# Mutating a nanobody against FliK

The target is the flagellar hook-length control protein FliK from Pseudomonadota.

Target sequence: GNESADPATRAWRARFTLNVEPAGPVHALITLSGDKTFVRMWAERPATAQQLRDGVAELSQALARAELKPGDILVREGTPPQPAPPR

Starting nanobody, numbered sequentially along the chain: QVQLQESGGGSVQAGGSLRLSCVASGSNAVVLGMDWYRQAPGKQRELVAGILVVGITHYGDFVKGRFTISRDNAKNTVYLQMDSLKPEDTAVYYCAALVLSRRIGLPRYWGHGTQVTVSS

Computed backbone of the complex, before any changes:
């Protein structure tokens, strides 16, 4: 059975990639650590990276509406240098 | 869990329009993106359109500007406006949602589908 999760010792990560036109490749890493949800996003195309930045507030609000505390939400151009290993 | 309900399907003549809706419901769910897929008899399910919570949209190649996806993030609802419909658009249209779940991760949920029939 599931032991109750101790937020101080638990971290959870999920990754996805979307490669569609006209956005091009988009990568996201979502980390749930303690009570907070952290999101890192990468877009290889600059216009797409700007679209992601423009959407950060909406993502933060969606997390809050679902009772997840938003942590940092970061957007970079390029690809992730080292994708987190799957668990 | 998350439940998806499609609506707006029906029968139209070629050249006509339909607007599909999909509502995602469920407690404590973050809907990161919603997509429409379709499946005609004897064919594989194919992506029609998708939209992320951050606003990025994408379309299957066959759409060629005829369909427009949009969403209302506060209502967890996605819309597909389908114009200039052709008989080959006849299919069951399914809504899918990518959801962030603290318990499960990034599950994808599917609706039951709505029939779209386009007659010549």
């Amino acid at each position: 059975g599931n032991e109750s999760a101790d937020p101080a010792t638990r971290a959870w990560r999920a990754r996805f990639t979307l490669n569609v036109e006209p956005a091009g490749p988009v990568h996201a890493l979502i980390t749930l650590s303690g009570d907070k949800t952290f999101v890192r996003m990468w877009a290889e195309r600059p216009a797409t990276a700007q679209q992601l930045r423009d959407g950060v507030a909406e993502l933060s609000q969606a997390l809050a509406r679902a009772e997840l505390k938003p942590g940092d939400i970061l957007v970079r151009e390029g690809t992730p240098p080292q994708p987190a290993p799957p668990r | 869990q998350v439940q998806l309900q499609e609506s707006g399907g029906g029968s139209v003549q070629a050249g006509g329009s339909l607007r599909l809706s999909c509502v995602a419901s469920g407690s404590n769910a973050v809907v990161l993106g919603m997509d429409w897929y379709r499946q005609a008899p004897g064919k594989q399910r194919e992506l029609v359109a998708g939209i992320l919570v951050v606003g990025i949209t994408h379309y299957g190649d066959f759409v060629k500007g005829r369909f427009t996806i949009s969403r209302d993030n506060a209502k967890n609802t996605v819309y597909l406006q389908m114009d200039s419909l052709k008989p080959e658009d006849t299919a069951v249209y399914y809504c899918a949602a990518l959801v962030l779940s603290r318990r499960i991760g990034l599950p994808r949920y599917w609706g039951h589908g709505t029939q779209v029939t386009v007659s010549s």

All structures and binding outcomes here are computed predictions, not measurements.

## V54L + I56F + R102K

In the starting nanobody, the first parent, V54 in CDR2 rests on target L52, G55 and L59, I56 on target L52, and R102 in CDR3 on target L32 and L68. The predicted consequence for complex formation is a large loss. The mutant cannot be placed reliably on FliK, so contacts offer no explanation, and the parent stays.

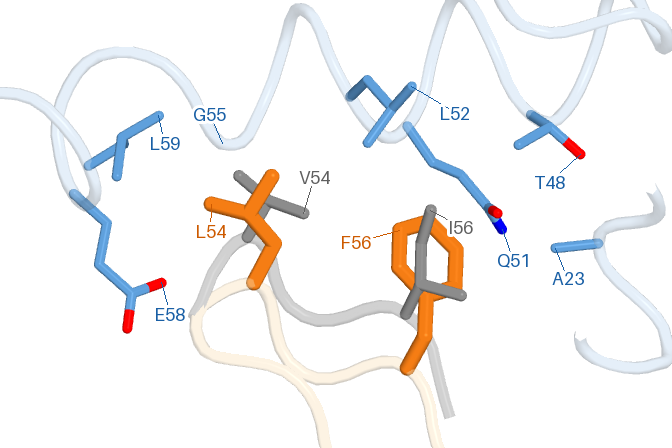
I56F and V54L near target Q51, L52, G55 and L59, with old side chains gray, new ones orange and target residues blue. Only one of the repeated predictions is pictured each time, with dashes for its possible hydrogen bonds; the description keeps to bonds found in a majority of the models.

## G33I + H58Y

G33 in CDR1 has no consistent contact, while H58 in CDR2 lies against target V20. In this mutant, the modelled interaction is strengthened, and it becomes the parent. I33 reaches target F16, Y58 covers target L18 and V20, and binder L100 gains target L68. Both larger side chains plausibly bury more hydrophobic strand surface, although their contributions cannot be separated.

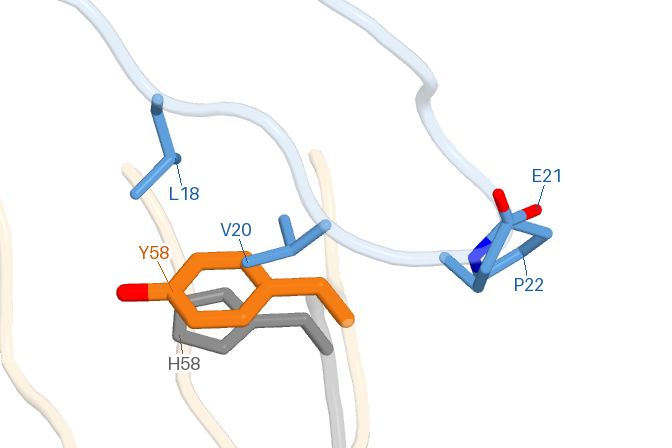
H58Y beside target L18, V20, E21 and P22.

## N28G + V99A + G105L

N28 in CDR1 grazes target R65 and A66; in CDR3, V99 has no stable partner and G105 brushes target W12. The combination is predicted to be roughly affinity-neutral and is not kept. L105 now lies on target W12 and A14, so added contact alone does not guarantee a gain.

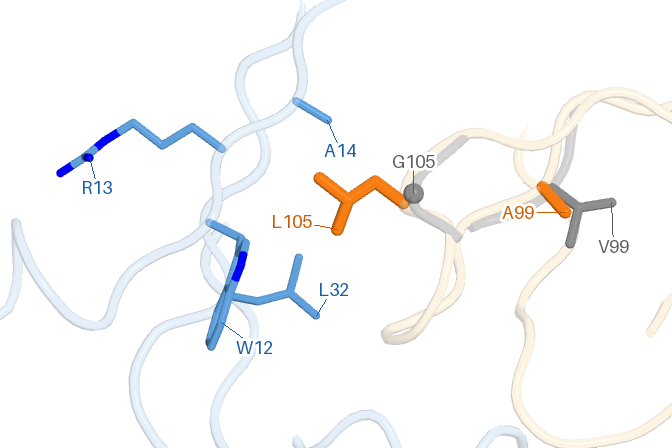
G105L and V99A with target W12, R13, A14 and L32.

## N28G + L52M + G105L

The mutations at the lightly engaged N28 and G105 recur, now with one at binder L52, a CDR2 residue resting on target L18. The interface is expected to become stronger, and all three are carried forward. M52 retains target L18, L105 meets target E3, binder I104 gains target I30 and L32, and L106 gains target R15. Flexible methionine may fit better, but the previous mutant also carried V99A, so L52M is not isolated.

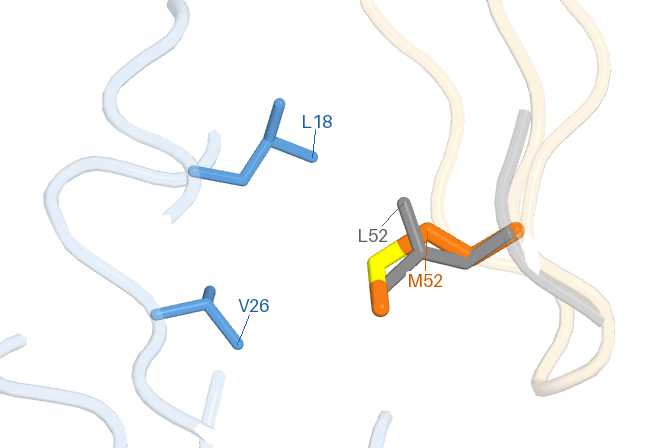
L52M beside target L18 and V26.

## I33M + Y58F

Binder I33 sits on target F16, and Y58 on target L18 and V20. The computed result for complex formation is a loss, so the parent stands. M33 trades target F16 for L18, while F58 keeps both partners. Either leaving target F16 or losing the tyrosine hydroxyl could be responsible.

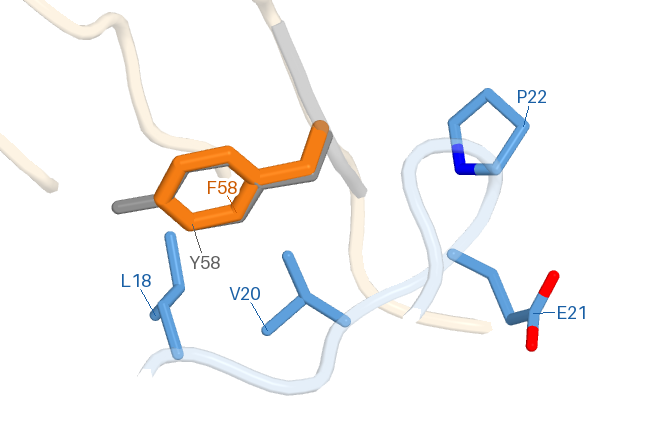
Y58F beside target L18 and V20.

## T57L + L100M + I104L

T57 in CDR2 skims target P22; in CDR3, L100 contacts target I30 and L68, and I104 target W12, I30 and L32. The predicted interaction is greatly weakened, and the mutant is dropped. L57 stays peripheral, M100 exchanges target L68 for L63, L104 adds target T31, and binder L106 loses target R15. Both CDR3 replacements remain hydrophobic, which suggests that shape matters too.

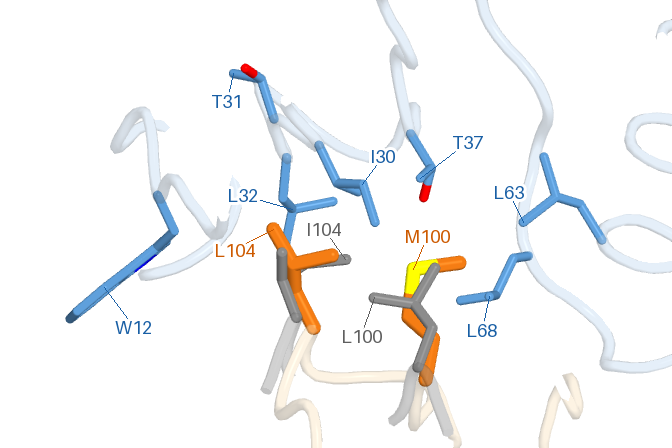
I104L and L100M among target W12, I30, L32, L63 and L68.

## T57V + S101P + L106R

Binder T57 and S101 lightly touch target P22 and L68, respectively. L106 in CDR3 covers target A14, R15 and F16, with a backbone hydrogen bond to target E3. The change is modelled as strongly affinity-reducing and is discarded. R106 holds no lasting contact, and binder I104 loses target I30. A charged side chain probably suits this patch poorly, and proline may also distort the loop.

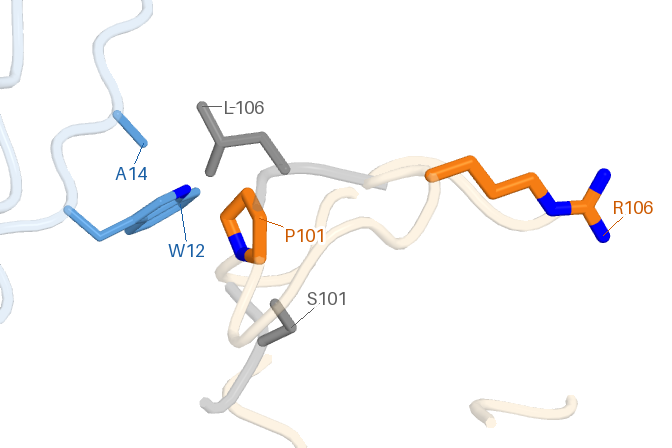
L106R and S101P near target W12 and A14, with the parent overlaid on the new pose.

## L100M + L106A

Binder L100 bridges target I30 and L68, while L106 lies along target A14 to F16. Under these mutations, the interface is expected to become much weaker, and neither is kept. The pose shifts: M100 swaps target L68 for T37, A106 disengages, binder I104 leaves target I30 and L32, and R102 loses its salt bridge to target E67. Alanine is probably too short to anchor the loop, though L100M may share the blame.

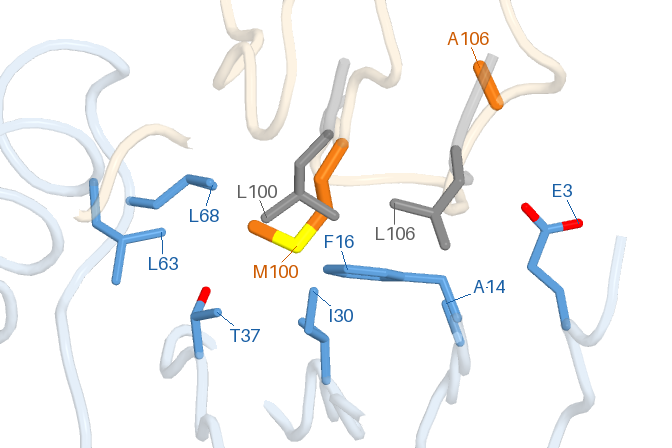
L100M and L106A with target A14, F16, I30, T37 and L68.

## G28W + L98I

Binder G28 just reaches target A66, and L98 in CDR3 leans on target F16. The predicted effect on complex formation is a large loss, leaving the parent in place. Neither new residue engages FliK steadily, although binder A29 gains target L68. Branching nearer the backbone may cost residue 98 its reach, or tryptophan may disturb CDR1.

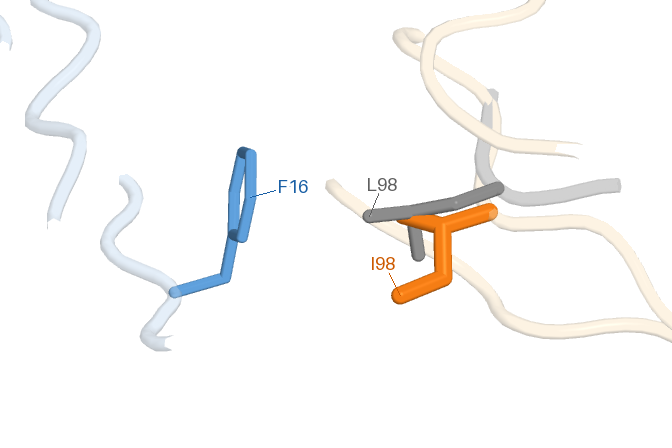
L98I beside target F16.

## G28N + L106F

Binder G28, at the edge of target A66, reverts to asparagine, and L106, on target A14 to F16, becomes aromatic. The modelled interaction is weakened, and the parent is retained. N28 contacts target A66 and hydrogen-bonds to target E67. F106 adds target I30 but loses the bond to target E3, while binder I104 loses target I30, suggesting that the ring displaces its neighbour.

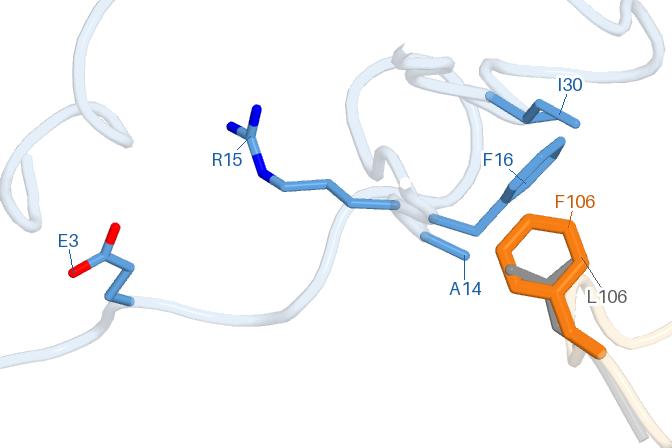
L106F with target E3, A14, R15, F16 and I30.

## L98E + S101R + I104E

In CDR3, L98 contacts target F16, S101 grazes target L68, and I104 covers target W12, I30 and L32. This change is predicted to be strongly affinity-reducing and is rejected. The new residues make glancing contact at most, the R102 salt bridge to target E67 breaks, and binder L106 leaves target R15. The cost of burying charges against nonpolar surface is a likely cause.

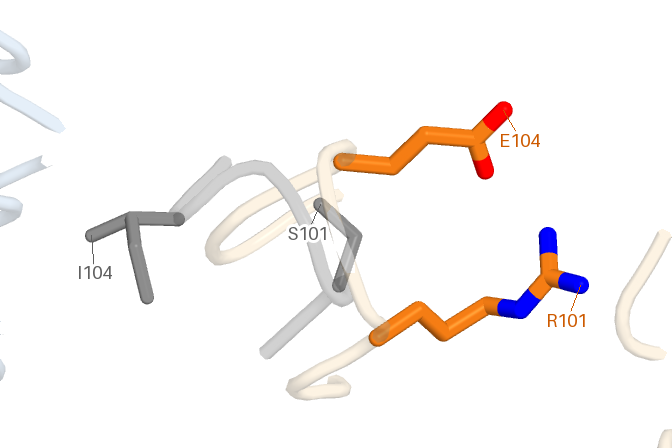
I104E and S101R, with the parent overlaid on the new pose and no target residue close enough to draw.

## L32T + V53D + R102K

Binder L32 in CDR1 rests on target F16, and V53 in CDR2 skirts target E58, L59 and A62. R102 forms a salt bridge with target E67, hydrogen-bonds to the backbone of target A66 and contacts target L68. The interface is expected to become far weaker, so the parent stays. No reliable pose emerges, leaving repulsion between D53 and target E58 as only one possibility.

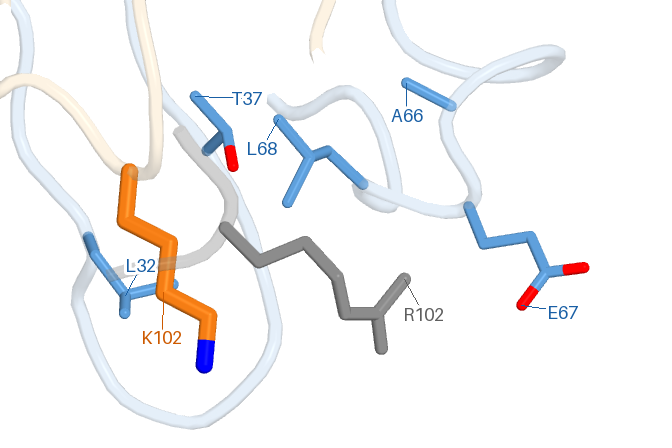
R102K near target A66, E67 and L68, with the mutant laid onto the parent's pose.

## V30I + I104L

Binder V30 in CDR1 sits on target A62 and L63, and I104 on target W12, I30 and L32. The computed consequence for complex formation is a large loss, and both mutations are dropped. Binder I30 adds target A66 and L104 adds target T31, with no partner lost. The contacts do not explain this result.

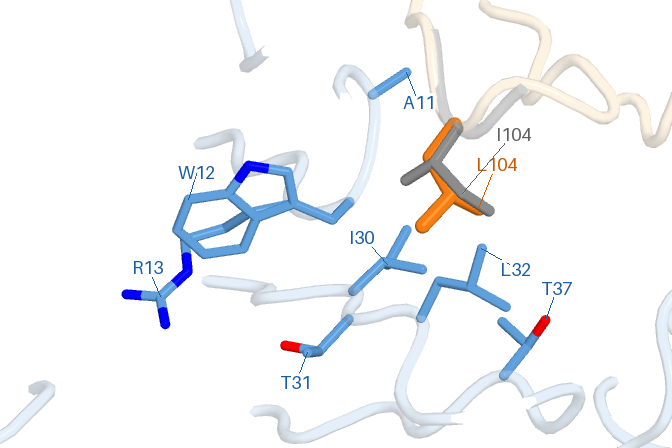
I104L among target W12, I30, T31 and L32.

## Y58N + S101T + R103M

Binder Y58 spans target L18 and V20, while S101 and R103 in CDR3 brush target L68 and W12, respectively. In this mutant, the predicted interaction is greatly weakened, and the parent stands. N58 keeps only target V20, T101 stays marginal and M103 disengages. Binder I104 gains target R13 and A14, but L106 loses target R15. Small, polar asparagine probably cannot replace the ring's hydrophobic coverage.

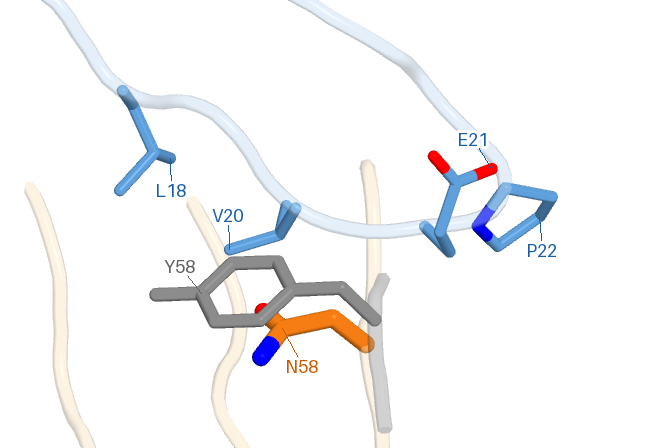
Y58N beside target L18 and V20.

## G28E + V53H + L98W

Binder G28 borders target A66, V53 borders target E58, L59 and A62, and L98 contacts target F16. The set is modelled as strongly affinity-reducing and is not adopted. E28 stays marginal and H53 settles on target E58 and L59, but W98 loses target F16. Binder I104 and L106 lose target I30 and R15, respectively, so tryptophan's bulk may unsettle CDR3.

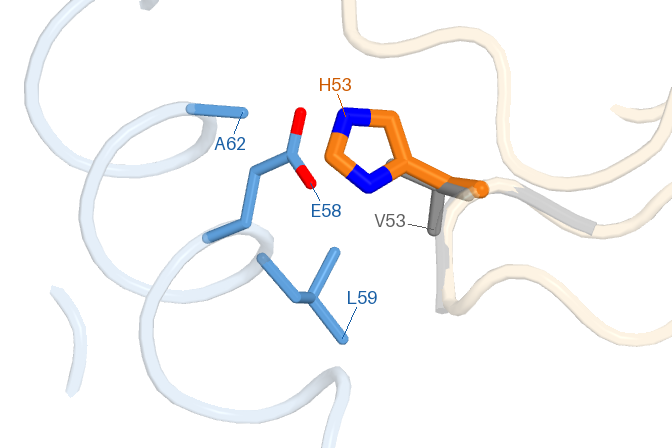
V53H against target E58, L59 and A62.

## M34F + I104S + R108D

Neither M34 in CDR1 nor R108 in CDR3 has a consistent contact, whereas I104 covers target W12, I30 and L32. Under these mutations, the interface is predicted to become stronger, and the mutant becomes the parent.

Binder D108 and D35 both form salt bridges with target R87, against which binder L98 also lies, and framework A74 gains target R65. F34 and S104 have no stable partners, and the R102 bridge to target E67 disappears. The new charge pairing plausibly outweighs the lost contacts, although no mutant tests R108D alone.

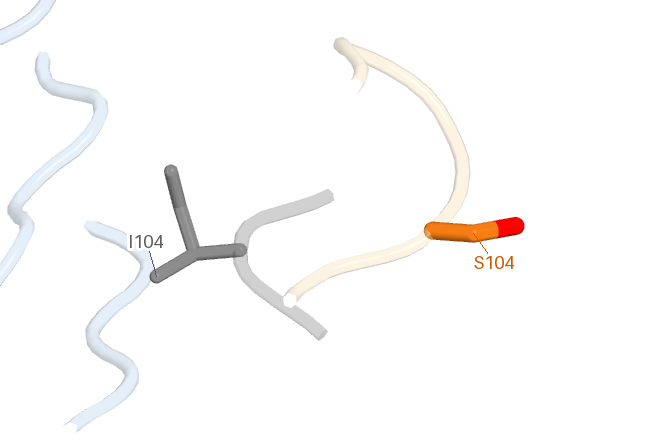
I104S, with the previous parent overlaid on the new pose and no target residue near enough to draw.

## I33V + Y58F + L100I

Binder I33 contacts target F16, Y58 target L18 and V20, and L100 target I30 and L68. The predicted result for complex formation is a loss, and the parent is kept. V33 only grazes target F16 and R87, I100 loses target L68, and binder V54 loses target M41 and L52. Shorter reach is a plausible cause, but F58, despite unchanged partners, may also contribute.

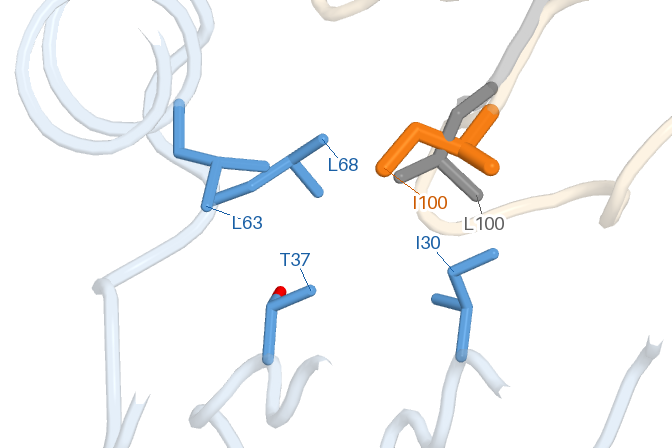
L100I with target I30, T37, L63 and L68.

## What the predictions favor against FliK

The best design carries N28G + G33I + M34F + L52M + H58Y + I104S + G105L + R108D. It is predicted to bind far better than the starting nanobody, with a confidently modelled interface.

Final sequence: QVQLQESGGGSVQAGGSLRLSCVASGSGAVVLIFDWYRQAPGKQRELVAGIMVVGITYYGDFVKGRFTISRDNAKNTVYLQMDSLKPEDTAVYYCAALVLSRRSLLPDYWGHGTQVTVSS

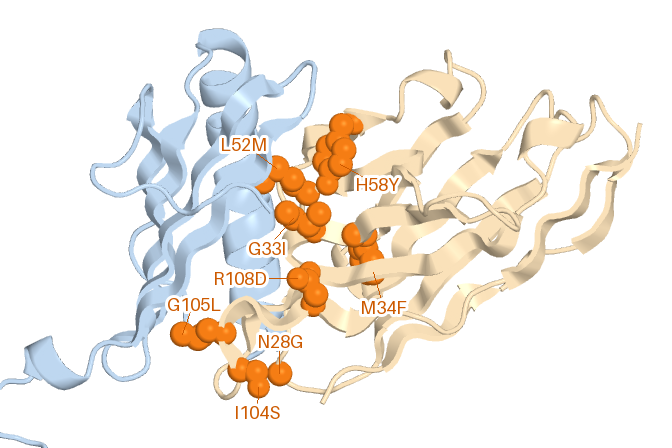
The final complex, with FliK pale blue, the nanobody pale orange and side chains that differ from the start as orange spheres.

The predictions favor hydrophobic coverage of FliK's strands: binder I33 and L98 on target F16, M52 on target L18, and the Y58 ring across target L18 and V20. Leucines suit CDR3, with L100 joining target I30 and L68, and L105 and L106 lining target W12 to F16.

Against the helices, they favor compact aliphatic residues: V30 on target A62 and L63, and V54 and I56 around target L52. Polar groups fit where they have a partner, as binder D35 and D108 do in target R87, and framework N73 does in target E58.

Most mutations are tested in groups, so the cautions are tentative. The predictions disfavor mutants that replace binder L98, L100 or L106, even conservatively, exchange I33 or Y58, or enlarge V30, V54 and I56. Packing by residue 104 appears dispensable, at least when target R87 is engaged, and extra contacts alone are a poor guide to predicted affinity.